# Fitting a minibinder to ribonuclease HII

This site on ribonuclease HII from Betaproteobacteria poses a mixed chemical problem. Aromatic and aliphatic side chains lie among charged ones, spread over helices, strands and loops. A binder has to cover the oily parts without cutting polar groups off from water and leaving them unpartnered.

Target: MKIGIDEVGRGCVAGPVVAAAVVIDESFDVLVSDSKLLSAKRRESLDKEIKKKCVDFSISVINSKIVDEINIHKASLLAMEQAYINLCHQSGSIKCDGKFTPKIDGAVAHVNGDKLYTEISAASIIAKVYRDHLMNYISLKYPDYHFDKHKGYLTKLHLEAIEQYGPCNIHRLTFKPFS

Starting design: RFTRRAIEEAGLELLRLYGKYDGDEELESLLDEFVDFLLFGDFNRNSDDGFDFDRFERRYRRYMRRRRRRR

Backbone model:
């Protein structure tokens, strides 16, 4: 069994960090690619296909208040650790995206792992689809900030909203432009 | 963990449905409760508290049965 773990939302100035873990076996035949290069429709289709054919998957959410309390580096690692803890199937070779290994026995970190390993790429897609849907809903609760468009990244549109309205309750106050 | 995973899956399904059924007050109530817990709860550090996972699951299942009957 192979277990891949990745996170999304590390670079955002608003909203949570989301991680996913995906367990696959040798029968897994879904052709996955870099989640950032896919259309939203293609990502949605792959999300459903991955969940249908994987052995197991899980999601974790670390909110912006926790990000501000422990910093983004620790929050990202905590999100990946929690995604692993949330799995029903925890046995196998464990690969995480990035430079640093979360607190998971036997896990190995892989820089650009989402481009190198199918299980990490699958986790990247699941995390991205979840976080994007969450940010779309959040945009209805905080309409002034257009979270449905930039997903919490500091685009020109997002910065203009911050300058006009100030931060809202999901902004990471320890990030630029607030700190 | 069974309860946590079931809630995460239910949460995504509700988020997908909301894009289709804007104005459904019961759906909105379920999502507001779930999303507020995700955004502001202690869920991710040491969630020992205010969110009743069993109640949410029961509300979710009841909503989904009711919605299916309306098709």
């Amino acid at each position: 069994m192979k277990i891949g773990i990745d996170e999304v939302g590390r670079g955002c100035v608003a909203g949570p960090v989301v991680a996913a873990a995906v367990v696959i076996d040798e029968s897994f035949d879904v052709l996955v690619s870099d989640s950032k290069l896919l259309s939203a429709k293609r990502r949605e289709s792959l999300d459903k296909e991955i969940k249908k054919k994987c052995v197991d998957f899980s999601i974790s959410v670390i909110n912006s208040k926790i990000v501000d309390e422990i910093n983004i580096h620790k929050a990202s690692l905590l999100a990946m650790e929690q995604a692993y803890i949330n799995l029903c199937h925890q046995s196998g070779s464990i690969k995480c995206d990035g430079k640093f290994t979360p607190k998971i026995d036997g896990a190995v970190a892989h820089v650009n792992g989402d481009k190198l390993y199918t299980e990490i790429s699958a986790a990247s897609i699941i995390a991205k689809v979840y976080r994007d849907h969450l940010m779309n809903y959040i945009s209805l609760k905080y309409p002034d900030y257009h979270f449905d468009k930039h997903k919490g990244y500091l685009t020109k549109l997002h910065l203009e909203a911050i300058e006009q309205y100030g931060p809202c309750n999901i902004h990471r106050l320890t990030f630029k432009p607030f700190s | 963990r069974f309860t946590r995973r079931a809630i995460e899956e239910a949460g995504l399904e509700l988020l997908r449905l909301y894009g289709k059924y804007d104005g459904d007050e019961e759906l909105e109530s379920l999502l507001d409760e779930f999303v507020d817990f995700l955004l502001f709860g202690d869920f991710n550090r040491n969630s020992d508290d205010g969110f009743d996972f069993d109640r949410f699951e029961r509300r979710y299942r009841r909503y989904m049965r009711r919605r299916r009957r309306r098709r």

The 71-residue binder meets the target mainly through its first two helices and the loop after them. All structures and effects on binding here are computed predictions, not measurements. Each mutant is built from, and compared with, the best design so far, called the working design. Swaps are always in the binder.

## Around the target's Y130, H133 and Y137

Is L12F, in helix 1, a gain or a loss for binding?

Result: a predicted gain. L12 lies against the target's Y130 and H133, and phenylalanine keeps both while reaching V129. The broader ring probably covers this patch more fully. F12 joins the working design.

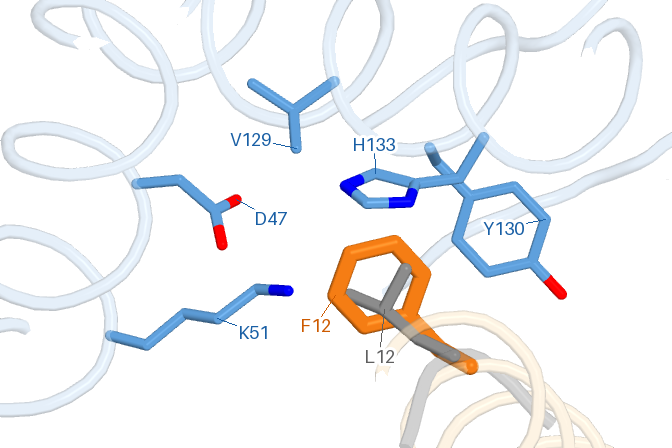
L12F beside the target's V129, Y130 and H133, with the old side chain gray, the new one orange and target residues blue. The close-ups each come from a single predicted structure, whose polar contacts are dashed; the description keeps to bonds found in a majority of the models.

Should we worry about E28R with F34L, both in helix 2?

Result: no, predicted binding is about the same. R28 rests on the target's Y137 and hydrogen-bonds to it, where glutamate only grazed it. L34 loses a faint contact with the target's Y130. Neither swap is kept.

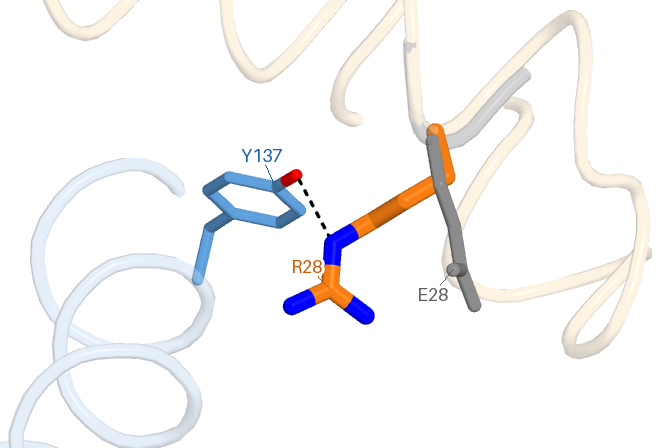
E28R with the target's Y137.

Could F12L with Y18F cost the binder some grip?

Result: yes, the modelled grip loosens. F18 covers the target's Y137 and L140 as tyrosine did, but L12 gives up the target's V129. Undoing the earlier gain is the likely cause, and F12 stays.

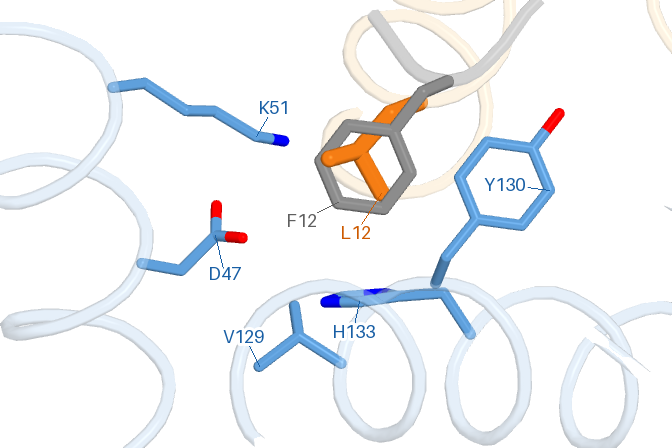
F12L near the target's V129, Y130 and H133.

Would R67L, in helix 3, hurt binding?

Result: no real effect is predicted. Neither side chain makes lasting contact with the target, and the swap is dropped.

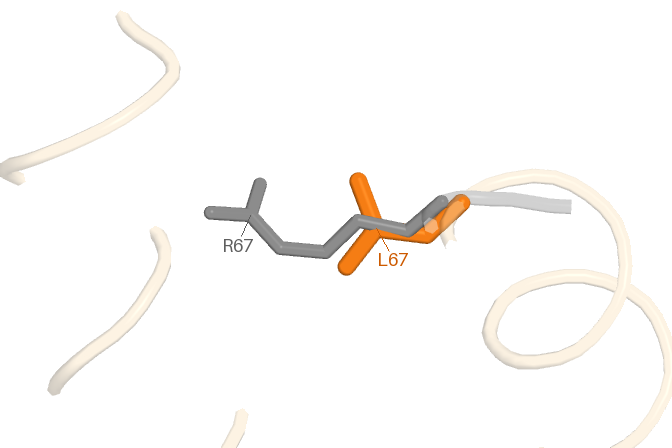
R67L, with no target residue close enough to draw.

Is R16P, in helix 1, a gain or a loss?

Result: a wash in the prediction. R16 forms salt bridges with the target's E44 and D47, but also sits near its positive K48 and K51. Proline trades all that for contact with the target's H133, while binder F12 shifts toward K51, F57 and I59. Lost attraction and relieved repulsion may cancel. R16 stays.

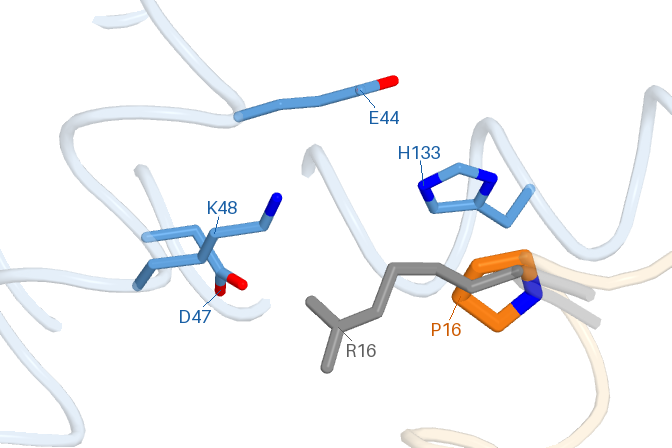
R16P among the target's E44, D47, K48 and H133.

## The target's strands and the end of helix 2

Is there reason to worry about R5K, E28R and L31I together?

Result: no, they are predicted to enhance binding. K5, in helix 1, keeps arginine's salt bridge to the target's D56 and its hydrogen bond to the F57 backbone. In helix 2, I31 touches the target's Y137 as leucine did, R28 adds packing and hydrogen bonds there, and D32 settles against it too. A closer fit around that tyrosine may help, but R28 brought no gain alongside F34L, and no single swap can claim the credit. All three are carried forward.

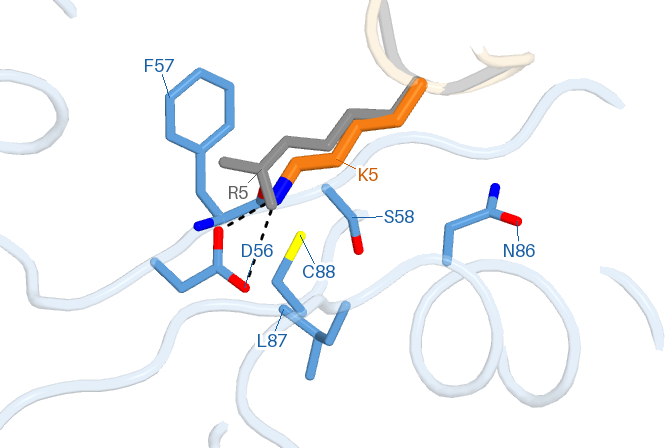
R5K beside the target's D56, F57 and C88.

Could E9F, in helix 1, weaken the binder's hold?

Result: yes, the computed hold is far weaker. E9 lies against the target's F57, so a second ring might seem a natural partner, yet F9 finds no stable contact. Binder K5 and E8 lose hydrogen bonds, and F12 leaves the target's H133. The bulky ring seems to unsettle the whole helix, and it is rejected.

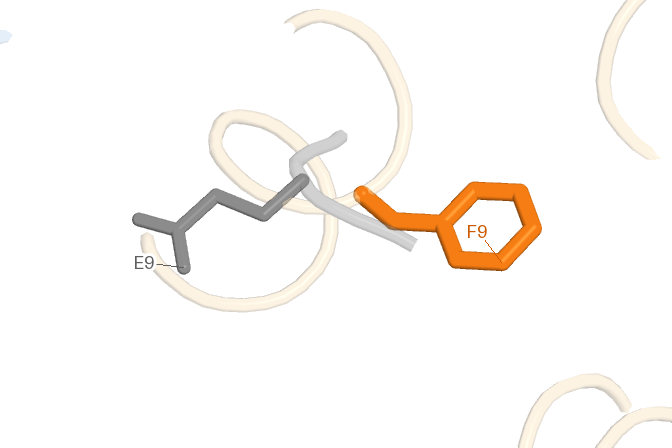
E9F, with the old binder laid onto the new pose and no target residue near enough to draw.

Would D32N with L39I, both in helix 2, hurt binding?

Result: yes, the prediction is much worse. N32 still hydrogen-bonds to the target's Y137, but being neutral it forfeits aspartate's salt bridge to K141. I39 keeps leucine's contacts with the target's N63, I138 and I170. The lost charge is the visible suspect, though isoleucine's branching next to the backbone could also matter. Both are discarded.

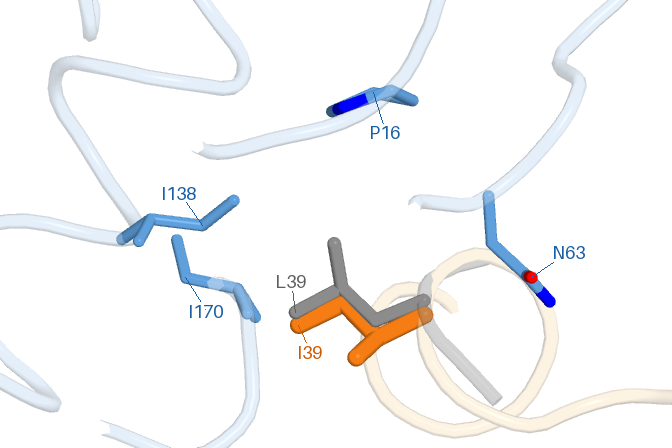
L39I among the target's P16, N63, I138 and I170.

Do E9D, F40R and N44D add up to a gain or a loss?

Result: a large predicted loss. The shorter D9 hardly reaches the target's F57. At the end of helix 2, R40 gains a backbone hydrogen bond to the target's N63 but abandons phenylalanine's packing against N169 and I170, and binder L39 loses I170 too. D44, in the loop, drops a marginal contact. Lost packing is a plausible cause, though the swaps cannot be separated. None is kept.

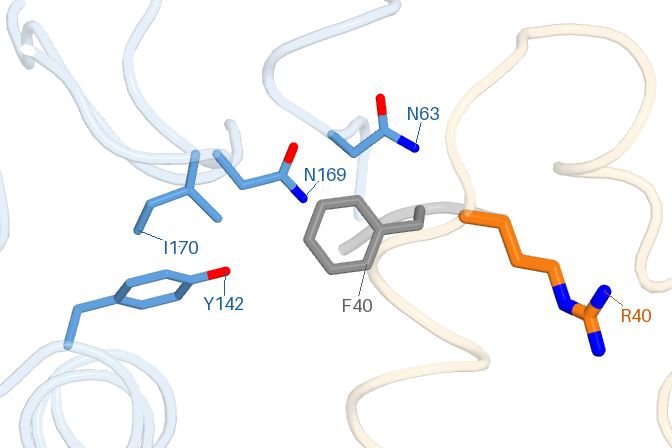
F40R near the target's N63, N169 and I170.

Should N44S on its own concern us?

Result: no, it is predicted to leave binding alone. Asparagine brushes the target's Q82 and serine brushes I66, so this loop position seems to contribute little. N44 stays.

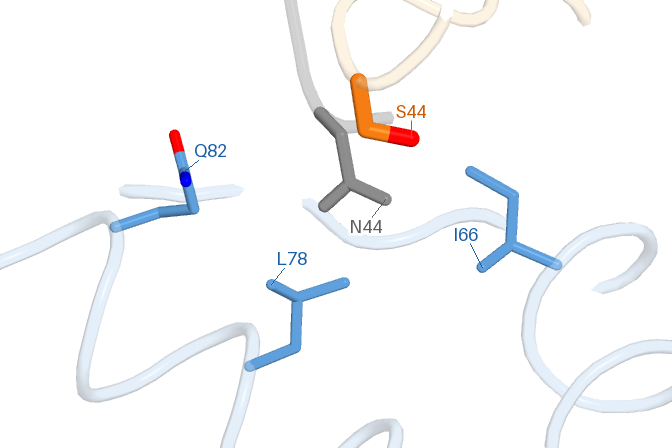
N44S with the target's I66, L78 and Q82.

Could F12Y with L39T cost some grip?

Result: yes, the modelled grip loosens sharply. Y12 keeps the target's Y130 and H133 but loses V129. The smaller T39 retains the target's I170, losing I138 and the backbone hydrogen bond to N63. Each swap brings a hydroxyl to a largely oily contact, and either could be responsible. Both are dropped.

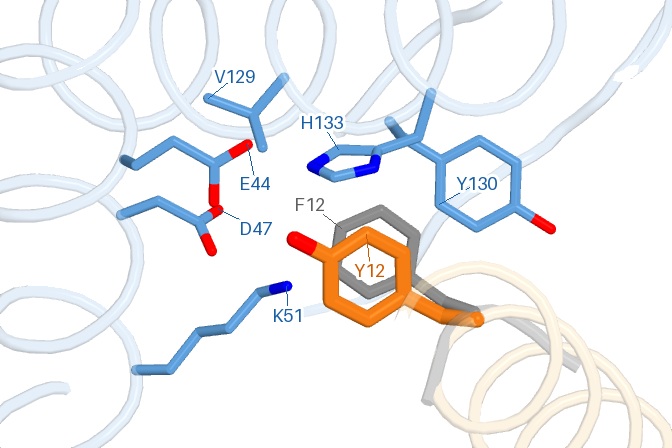
F12Y near the target's V129, Y130 and H133.

## Along helix 1 and across to the loop

Would Y18F alone hurt binding?

Result: no real effect is expected. Either ring covers the target's Y137 and L140, so the hydroxyl looks dispensable. This supports blaming F12L for the earlier paired loss. Y18 stays.

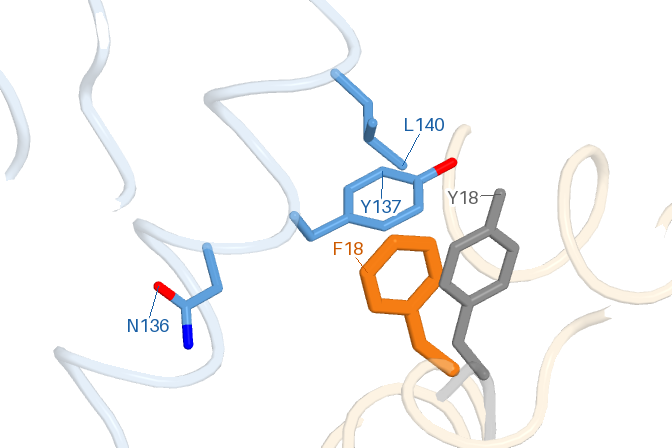
Y18F beside the target's N136, Y137 and L140.

Is R4Q with E8L, early in helix 1, a gain or a loss?

Result: a predicted gain. Position 4 only skims the target before and after. L8 keeps glutamate's backbone hydrogen bond with the target's Y130 and adds packing against I59 and Y130, while binder K5 gains contact with C88. Leucine plausibly suits these nonpolar neighbors better than a carboxylate, though it is not tested alone. Both swaps enter the working design.

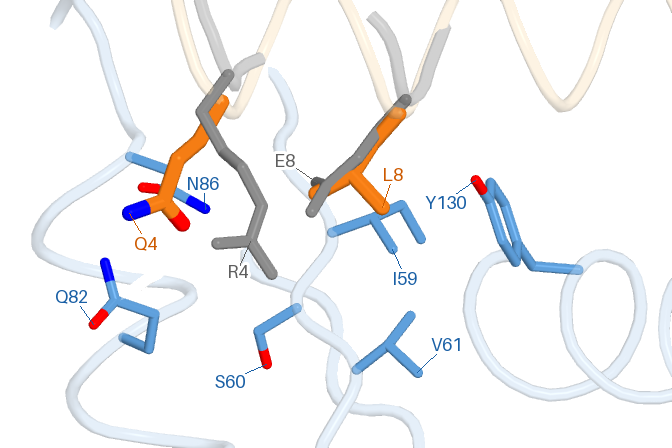
E8L and R4Q near the target's I59, Q82, N86 and Y130.

Should we worry about L15M, F34L and G41L together?

Result: yes, binding is predicted to worsen greatly. M15 keeps leucine's contacts with the target's H133, L134 and Y137 and adds Y130, which L34 no longer brushes. In the loop, L41 loses glycine's backbone hydrogen bond to the target's N63, and binder L38 loses its own. Glycine may allow a turn that leucine cannot, although the other swaps could contribute. All are rejected.

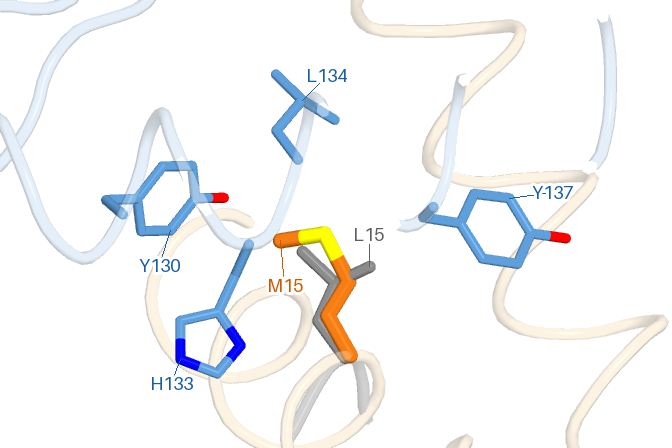
L15M against the target's Y130, H133, L134 and Y137.

Could I31L with D54E loosen the grip?

Result: no, the computed grip stays about as before. Both aliphatic side chains at position 31 touch the target's Y137, and position 54, in helix 3, has no lasting target contact. The working design is unchanged.

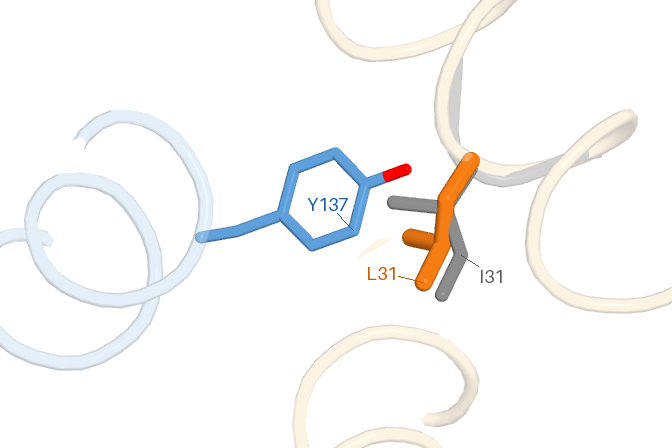
I31L beside the target's Y137.

Would Y18F, F43L and R71Q together hurt?

Result: no, the prediction hardly moves. F18 again preserves the ring contacts, L43 in the loop just grazes the target's V61, and the binder's last residue stays clear of the interface. None is kept.

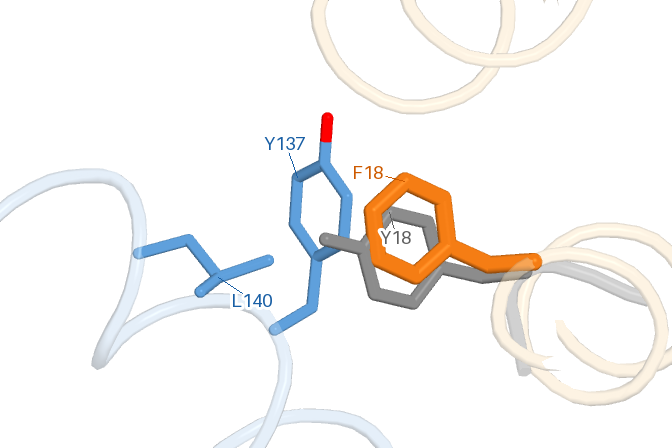
Y18F with the target's Y137 and L140.

Is D32F with D42M a gain or a loss?

Result: a predicted loss. F32 only brushes the target's Y137, giving up aspartate's hydrogen bond there and its salt bridge to K141. M42, in the loop, loses aspartate's contact with the target's I66. Neither greasier side chain finds packing to replace what is lost, and both are dropped.

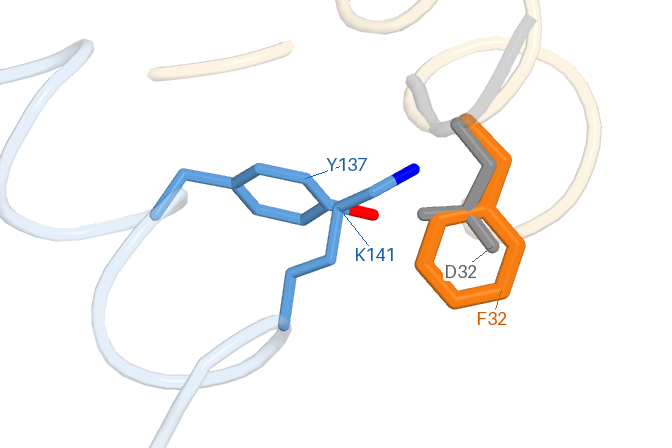
D32F near the target's Y137 and K141.

## The whole interface

The best design carries R4Q, R5K, E8L, L12F, E28R and L31I. It is predicted to bind far better than the start, with a confidently modelled interface.

Final design: RFTQKAILEAGFELLRLYGKYDGDEELRSLIDEFVDFLLFGDFNRNSDDGFDFDRFERRYRRYMRRRRRRR

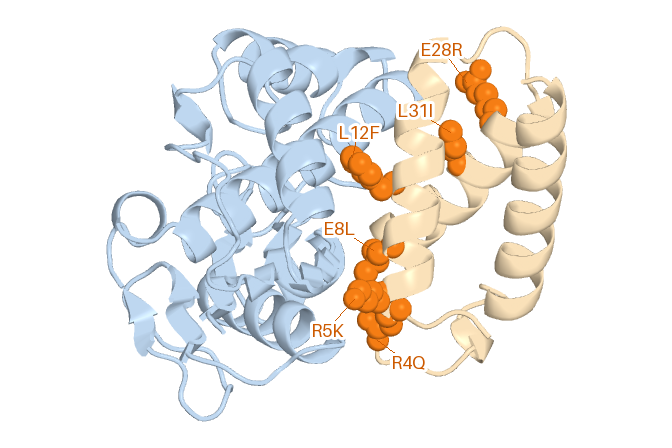
The final complex, with the target pale blue, the binder pale orange and side chains that differ from the start as orange spheres.

The predictions favor a nonpolar face on helix 1. Binder L8 covers the target's I59 and Y130, F12 covers V129, Y130 and H133, and L15 covers H133, L134 and Y137. Phenylalanine at 12 has the clearest support, since it wins as a single swap. Either tested ring serves at 18, and either leucine or isoleucine at 31.

In helix 2, the favored design keeps hydrophobic V35, L38, L39 and F40 over the target's L134, I138 and I170, followed by G41, whose backbone bonds to the target's N63. Charges are retained where they have partners: binder K5 with the target's D56, and binder D32 and D36 with K141.

The clearest thing to avoid is phenylalanine at binder position 9, where glutamate fares better. Mutants that remove the charge at 32 or replace L39, F40 or G41 also lose predicted binding, though always alongside other swaps. The changes tried in helix 3 and at the binder's tail offer no predicted benefit.